Scientist: The target is Acyl-CoA-binding-like protein 3 from Toxocara canis.

Target sequence: MGRSAATSIWRCSDAASSGSRQMEKLPAASMERTMTSMKSQLFKVFKARTRTAMSLDERFQSAVEIVQKLPKEGPVATSNDEKLTFYSLYKQATIGKINIPQPAFYRITERFKWDAWNSLGDMPSDEAKEKYVSTLLDMLEKVSQNMDVFEWLNTDNADPDLPARFTMIGFEK

Starting minibinder: MPRRLSRREARRRYRRYLRRIRRYLRRYYRNGGGSADAREAYRLAKRALKLLSDNGVSVDWEEDLDEAYEEAEAEYEASS

Structure prediction before any mutation:
């Protein structure tokens, strides 16, 4: 009767951590194409609001990419507890309140992930994004107490996209 | 970093937890899906993760636990 165990367990741990890049510039580009002389002032206001929205969403997207691109082991790597925290905050930020049934206890890793996500309750999406970013910054600050993270970023051990992402989330010297 | 055990000792205890978890998962399948054995395997996994966290040890626990589950299921299917 336990045949369902062979079904897609690994697929559930999935794309939850994938930080797909969103088109943050699309509204500004569209507005530029439709602008008339009077709408030039509206375009300026739209750009200002777009820049603010890009700040949080870009920071969140960059944080997700950092977490995905960090090595699984080594001095700059997430801990076991941090992996569950990032998973839960990502699901809350992108989907919201937990919306899948509680897995059985024998599905141990699925149940750990479910419990972590469920514990966030009704946390709003923007709060989850902010906590994702701040959790990553706290982790990086702790790592920096024991090593020079910025020197590590310049080595072949670090994904070449990481320096830009670190800057985007506000981790600078 | 709070350390109570050496990394070697913490890893050794973690592997003991994994062996016990495997035993309970095998019992779960042999006993026709009784929730008590599954619950005990889950409880031991929680203690194993706390052990790793308390001692600053990083291992791929997700892979280890997924393997333990898959092995118990495959063994039951092959031998039943």
């Amino acid at each position: 009767m336990g045949r369902s165990a062979a079904t897609s367990i690994w697929r559930c741990s999935d794309a939850a951590s994938s930080g797909s890049r969103q088109m943050e510039k699309l509204p500004a580009a569209s507005m530029e194409r439709t602008m008339t002389s009077m709408k030039s002032q509206l375009f300026k206001v739209f750009k200002a609001r777009t820049r603010t929205a890009m700040s949080l969403d870009e920071r969140f997207q960059s944080a997700v990419e950092i977490v995905q691109k960090l090595p699984k082991e080594g001095p700059v790597a997430t801990s076991n507890d941090e992996k569950l925290t990032f998973y839960s905050l990502y699901k809350q930020a992108t989907i919201g309140k937990i919306n899948i049934p509680q897995p059985a206890f024998y599905r141990i890793t699925e149940r750990f992930k479910w419990d972590a996500w469920n514990s966030l309750g009704d946390m709003p999406s923007d709060e989850a994004k902010e906590k994702y970013v701040s959790t990553l910054l706290d982790m990086l600050e702790k790592v920096s107490q024991n090593m020079d993270v910025f020197e590590w970023l310049n080595t072949d051990n670090a994904d070449p996209d990481l320096p830009a992402r670190f800057t985007m989330i506000g981790f600078e010297k | 970093m709070p350390r109570r055990l050496s990394r070697r000792e913490a890893r050794r205890r973690y592997r003991r937890y994994l062996r016990r978890i495997r035993r309970y998962l095998r019992r779960y399948y042999r006993n026709g899906g009784g929730s008590a054995d599954a619950r005990e395997a889950y409880r031991l996994a929680k203690r194993a993760l706390k052990l790793l966290s308390d001692n600053g040890v990083s291992v791929d626990w997700e892979e280890d636990l997924d393997e333990a589950y898959e092995e118990a299921e495959a063994e039951y299917e092959a031998s039943s």

All structures and binding outcomes here are computed, not measured.

Would you expect A38S to destabilise the binder–target complex?

Colleague: No, predicted stability stays about the same. In the binder's second helix, serine rests against the target's Phe105 and Tyr106 just as alanine does, so either small residue seems to fit. We keep the starting sequence as the working design.

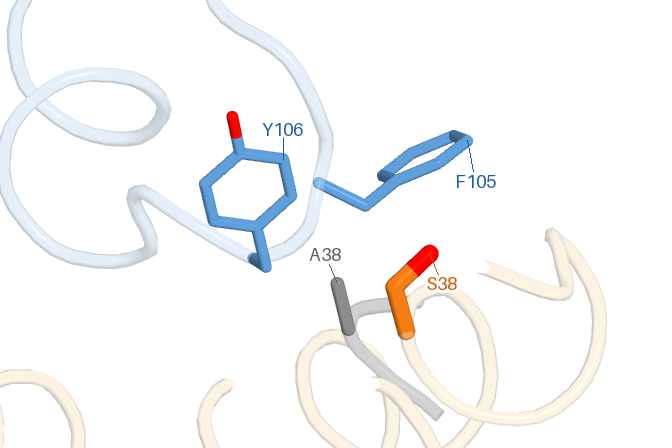
A38S beside target Phe105 and Tyr106, with the old side chain gray, the new one orange and target residues blue. Dashes in these pictures mark polar contacts in a single prediction; the text goes by what most predictions agree on, which may be fewer bonds.

Scientist: Should I21W/R39L be avoided?

Colleague: Yes, predicted binding drops sharply. Ile21, in the first helix, only grazes the target's Ile108, while Arg39, in the second, lies against its Phe105. The candidate has no reliable placement on the target. Tryptophan may crowd the site, or leucine may replace arginine's long chain poorly, but the effects can't be separated.

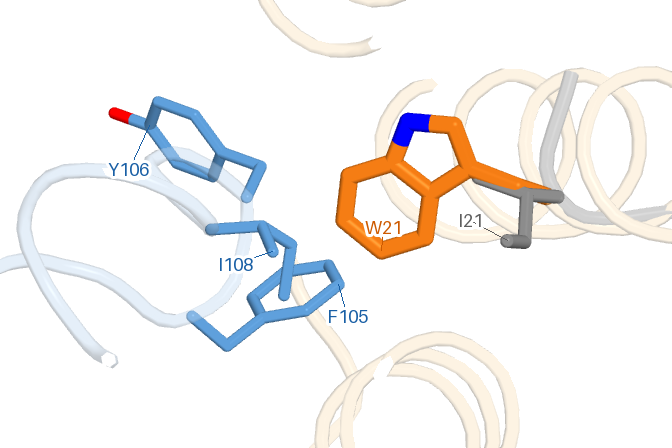
I21W with target Phe105, Tyr106 and Ile108.

Scientist: Quick sanity check on W61R: gain, loss, or wash?

Colleague: A large predicted loss. Trp61, in the third helix, hydrogen-bonds to the target's Asn80 and fits against that residue, Leu84, Thr109 and Phe112. With arginine, no convincing complex emerges. A flexible, charged chain probably cannot replace a broad ring on this partly hydrophobic surface.

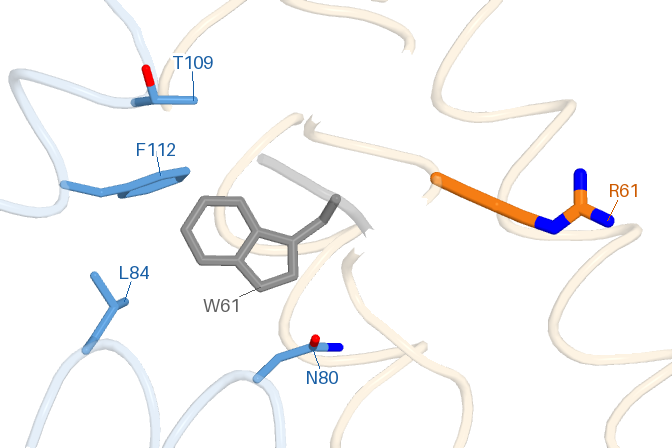
W61R laid onto the earlier design's pose, with target Asn80, Leu84, Thr109 and Phe112.

Scientist: Is Y42E/Y69A likely to make the binder stickier toward the target?

Colleague: No, likely less sticky. Tyr42, in the second helix, touches the target's Phe105, Ile108, Arg111 and Phe112 and hydrogen-bonds to Asp115. Glutamate keeps only Arg111, forming a salt bridge, and brings its negative charge near Asp115. In the third helix, Tyr69 meets the target's Tyr106 and Arg107, whereas alanine just brushes Tyr106. Losing aromatic surface plausibly hurts, though either mutation could be responsible.

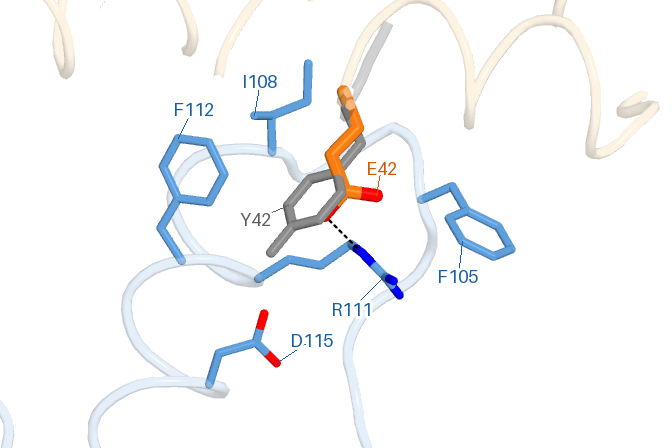
Y42E with target Phe105, Ile108, Arg111, Phe112 and Asp115.

Scientist: Would you expect V59L to destabilise the complex?

Colleague: No, stability likely stays about the same. Both side chains hardly reach the target's Asn80 from this binder loop. The backbone of the binder's Val57 gains a hydrogen bond to Asn80, with no evident benefit.

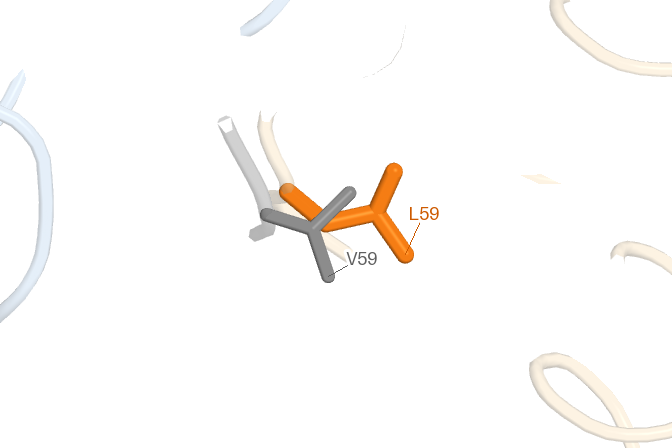
V59L, with no target residue close enough to be drawn.

Scientist: Should A41V/E70D be avoided?

Colleague: Yes, predicted binding falls steeply, leaving no trustworthy bound arrangement. Ala41, in the second helix, skims the target's Ile108, and Glu70, in the third, has no lasting target contact, so the contacts explain little. Valine and aspartate both favor helices less than the residues they replace, which might matter.

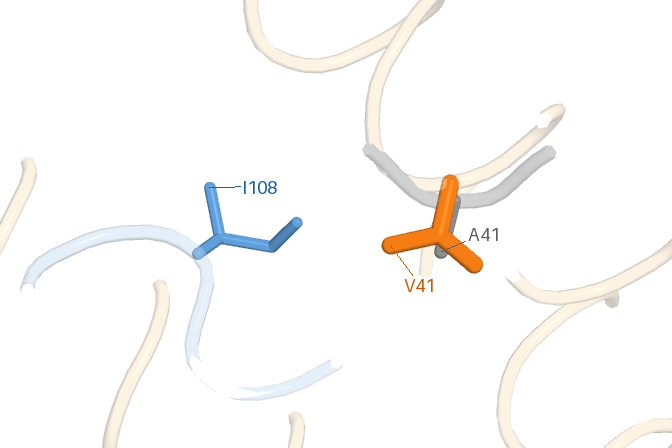
A41V with target Ile108.

Scientist: And E73F: gain, loss, or wash?

Colleague: A predicted wash. Neither glutamate nor phenylalanine engages the target consistently from this spot in the third helix, so the ring apparently finds nothing useful to cover.

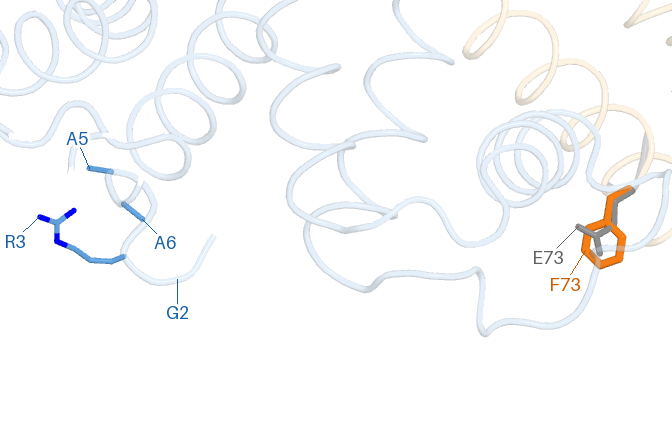
E73F with target Gly2, Arg3, Ala5 and Ala6.

Scientist: Is L65W likely to make the binder stickier?

Colleague: No, likely about unchanged. Leu65, in the third helix, sits against the target's Thr109 and Phe112. Tryptophan trades Thr109 for Ile108. The binder's Leu49 now reaches the target's Asn80, but its Trp61 loses Phe112, so the extra bulk seems only to redistribute contact.

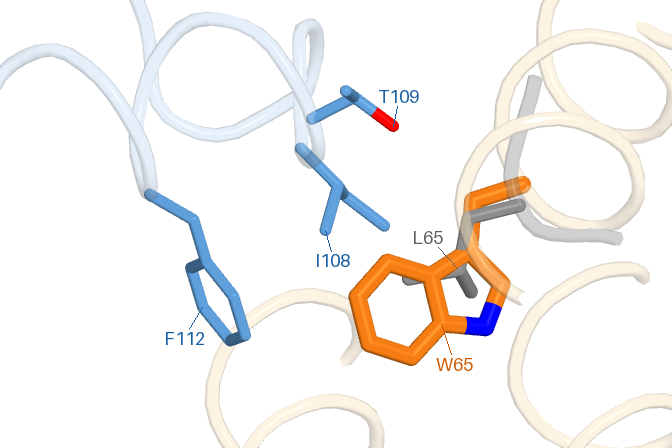
L65W with target Ile108, Thr109 and Phe112.

Scientist: Would S58N destabilise the complex?

Colleague: No, predicted stability is similar. The binder's loop residue Ser58 is only fleetingly near the target's Asn80. Asparagine's amide hydrogen-bonds to the backbone of target Thr78, but such a bond may merely replace one to water.

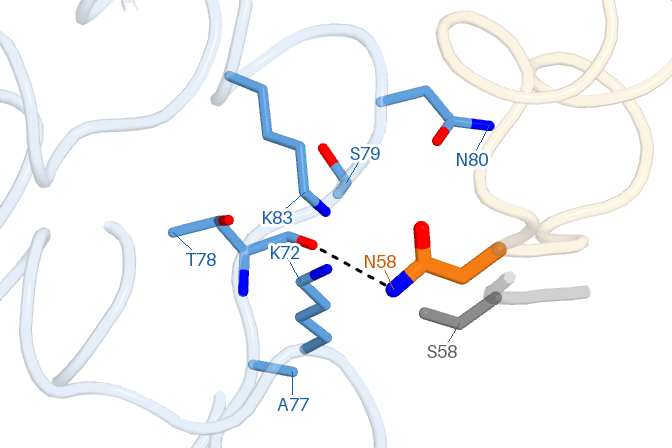
S58N with target Lys72, Ala77, Thr78, Ser79, Asn80 and Lys83.

Scientist: Should A45G be avoided?

Colleague: Yes, predicted binding drops. Ala45's methyl group, in the second helix, nestles against the target's Ile108 and Phe112, while glycine retains only a glancing contact with Phe112. It probably leaves a gap and loosens the helix. New contacts from the binder's Leu49 and Val57 to target Asn80 don't compensate.

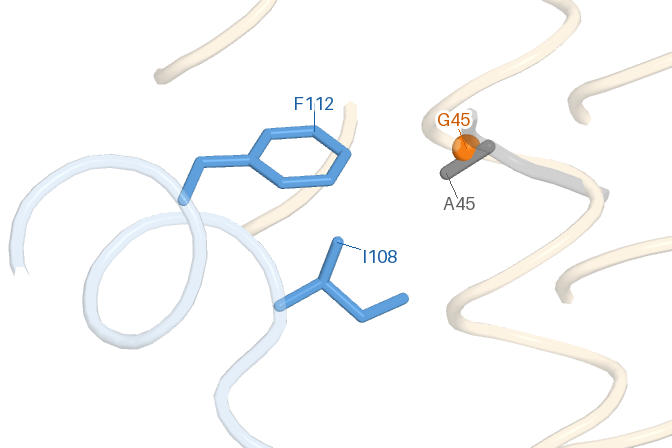
A45G with target Ile108 and Phe112.

Scientist: Gain, loss, or wash for L65G/D66E?

Colleague: A heavy predicted loss, with no dependable binding mode. Leu65 normally covers the target's Thr109 and Phe112, and its neighbor Asp66 hydrogen-bonds to Thr109. Glycine removes a hydrophobic side chain and may weaken the third helix, while the longer glutamate could misplace that bond. Either or both could matter.

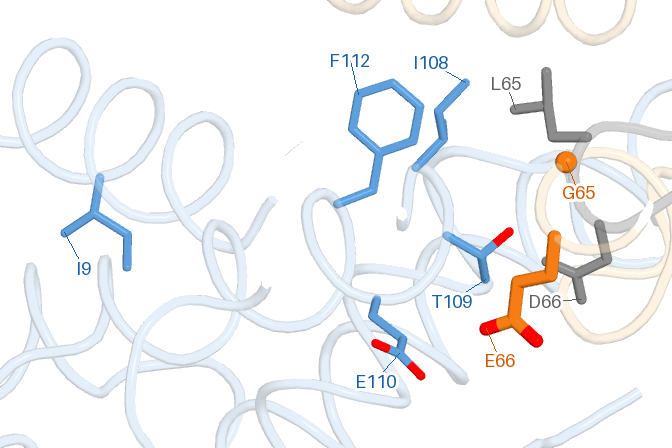
L65G/D66E with target Ile9, Ile108, Thr109, Glu110 and Phe112.

Scientist: Is L25F/L52V likely to make the binder stickier?

Colleague: No, likely less sticky. In the first helix, phenylalanine keeps Leu25's contact with target Tyr106 and adds Ile108. In the second, valine stays as marginal to target Asn80 as Leu52 is. However, the binder's Asp66 no longer lies snugly against target Thr109, and its Tyr69 loses Arg107, suggesting the pair shifts the third helix. The working design is still the starting sequence.

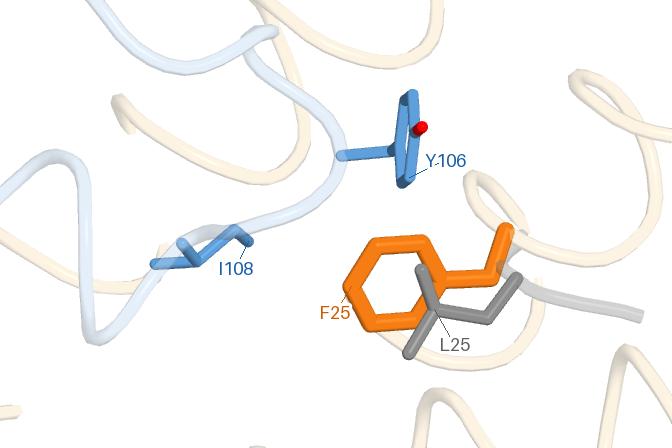
L25F with target Tyr106 and Ile108.

Scientist: Would you expect Y69H to destabilise the complex?

Colleague: No, the complex is likely stabilised, and Y69H enters the working design. Histidine keeps tyrosine's contact with the target's Tyr106 but gives up Arg107. The binder's Val57 hydrogen-bonds to target Asn80, though it also does so in neutral and weaker candidates. A smaller ring may fit better, but the contacts don't really explain the gain.

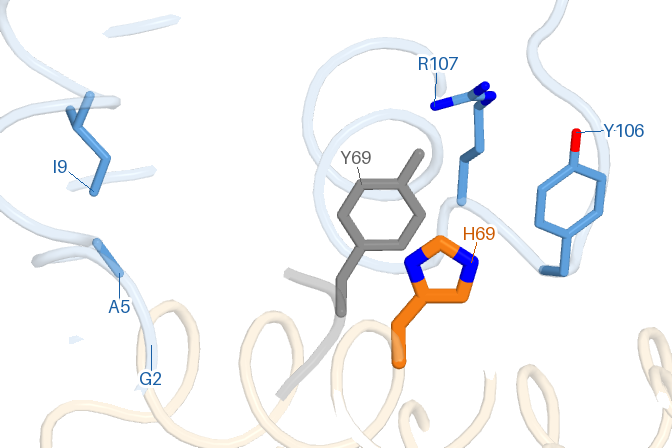
Y69H with target Gly2, Ala5, Ile9, Tyr106 and Arg107.

Scientist: Should Y28H/S58Q be avoided?

Colleague: No, the pair boosts predicted binding, and both join the working design. In the first helix, histidine preserves Tyr28's contact with the target's Tyr106. In the loop, glutamine replaces serine's faint contact with target Asn80 with a hydrogen bond to the backbone of Gly74. Its reach may help, since the shorter asparagine is neutral, but neither mutation can be credited alone.

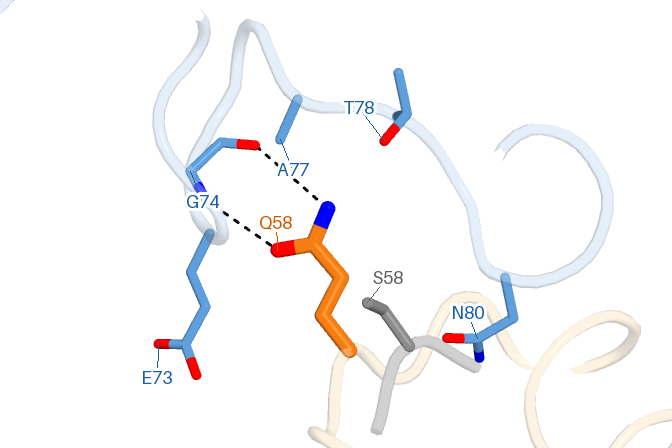
S58Q with target Glu73, Gly74, Ala77, Thr78 and Asn80.

Scientist: Quick check on L65I: gain, loss, or wash?

Colleague: A predicted gain, so we keep it. Isoleucine holds on to the target's Thr109 and exchanges Phe112 for Ile108. The binder's Leu49 reaches target Asn80, as do backbone hydrogen bonds from its Val59 and Trp61. In return, Trp61 loses its earlier bond to Asn80 and its contact with Leu84, and Ala45 loses Ile108. Tryptophan at 65 also reaches Ile108 without benefit, so isoleucine's compact, branched shape may be what seats the binder better.

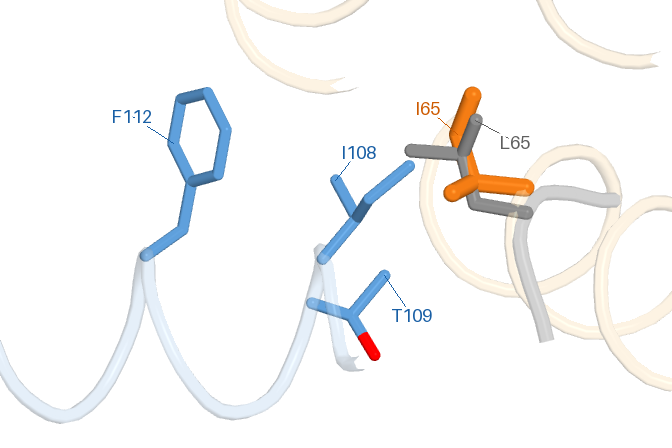
L65I with target Ile108, Thr109 and Phe112.

Scientist: Which design comes out best overall?

Colleague: The one carrying Y28H/S58Q/L65I/Y69H. It is predicted to bind far better than the start, with a confidently modelled interface.

Final sequence: MPRRLSRREARRRYRRYLRRIRRYLRRHYRNGGGSADAREAYRLAKRALKLLSDNGVQVDWEEDIDEAHEEAEAEYEASS

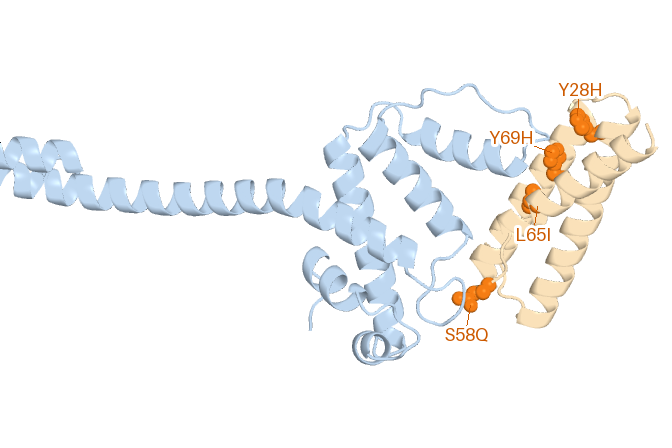
The final complex, with the target pale blue, the binder pale orange and side chains that differ from the start as orange spheres.

Scientist: So what does this target want from a binder?

Colleague: The predictions favor covering its Phe105, Tyr106, Ile108, Thr109 and Phe112 with well-fitted side chains. On the binder, that means large aromatics at Tyr42 and Trp61, a methyl at Ala45, a compact hydrophobe at Ile65, and histidines at 28 and 69 against target Tyr106. Alanine or serine suits position 38.

Polar contacts complete the modelled interface, from binder to target: Tyr42 to Asp115, Ser53 to Asp81, Gln58 to Gly74, Glu62 to Lys113, Asp66 to Thr109, and the backbone of 59 and 61 to Asn80.

The predictions disfavor arginine at 61 and glycine at 45. With less certainty, because those mutations come in pairs, they also disfavor glutamate at 42, glycine at 65 and extra bulk at 21, 25 or 41. An added contact alone does not ensure better predicted binding.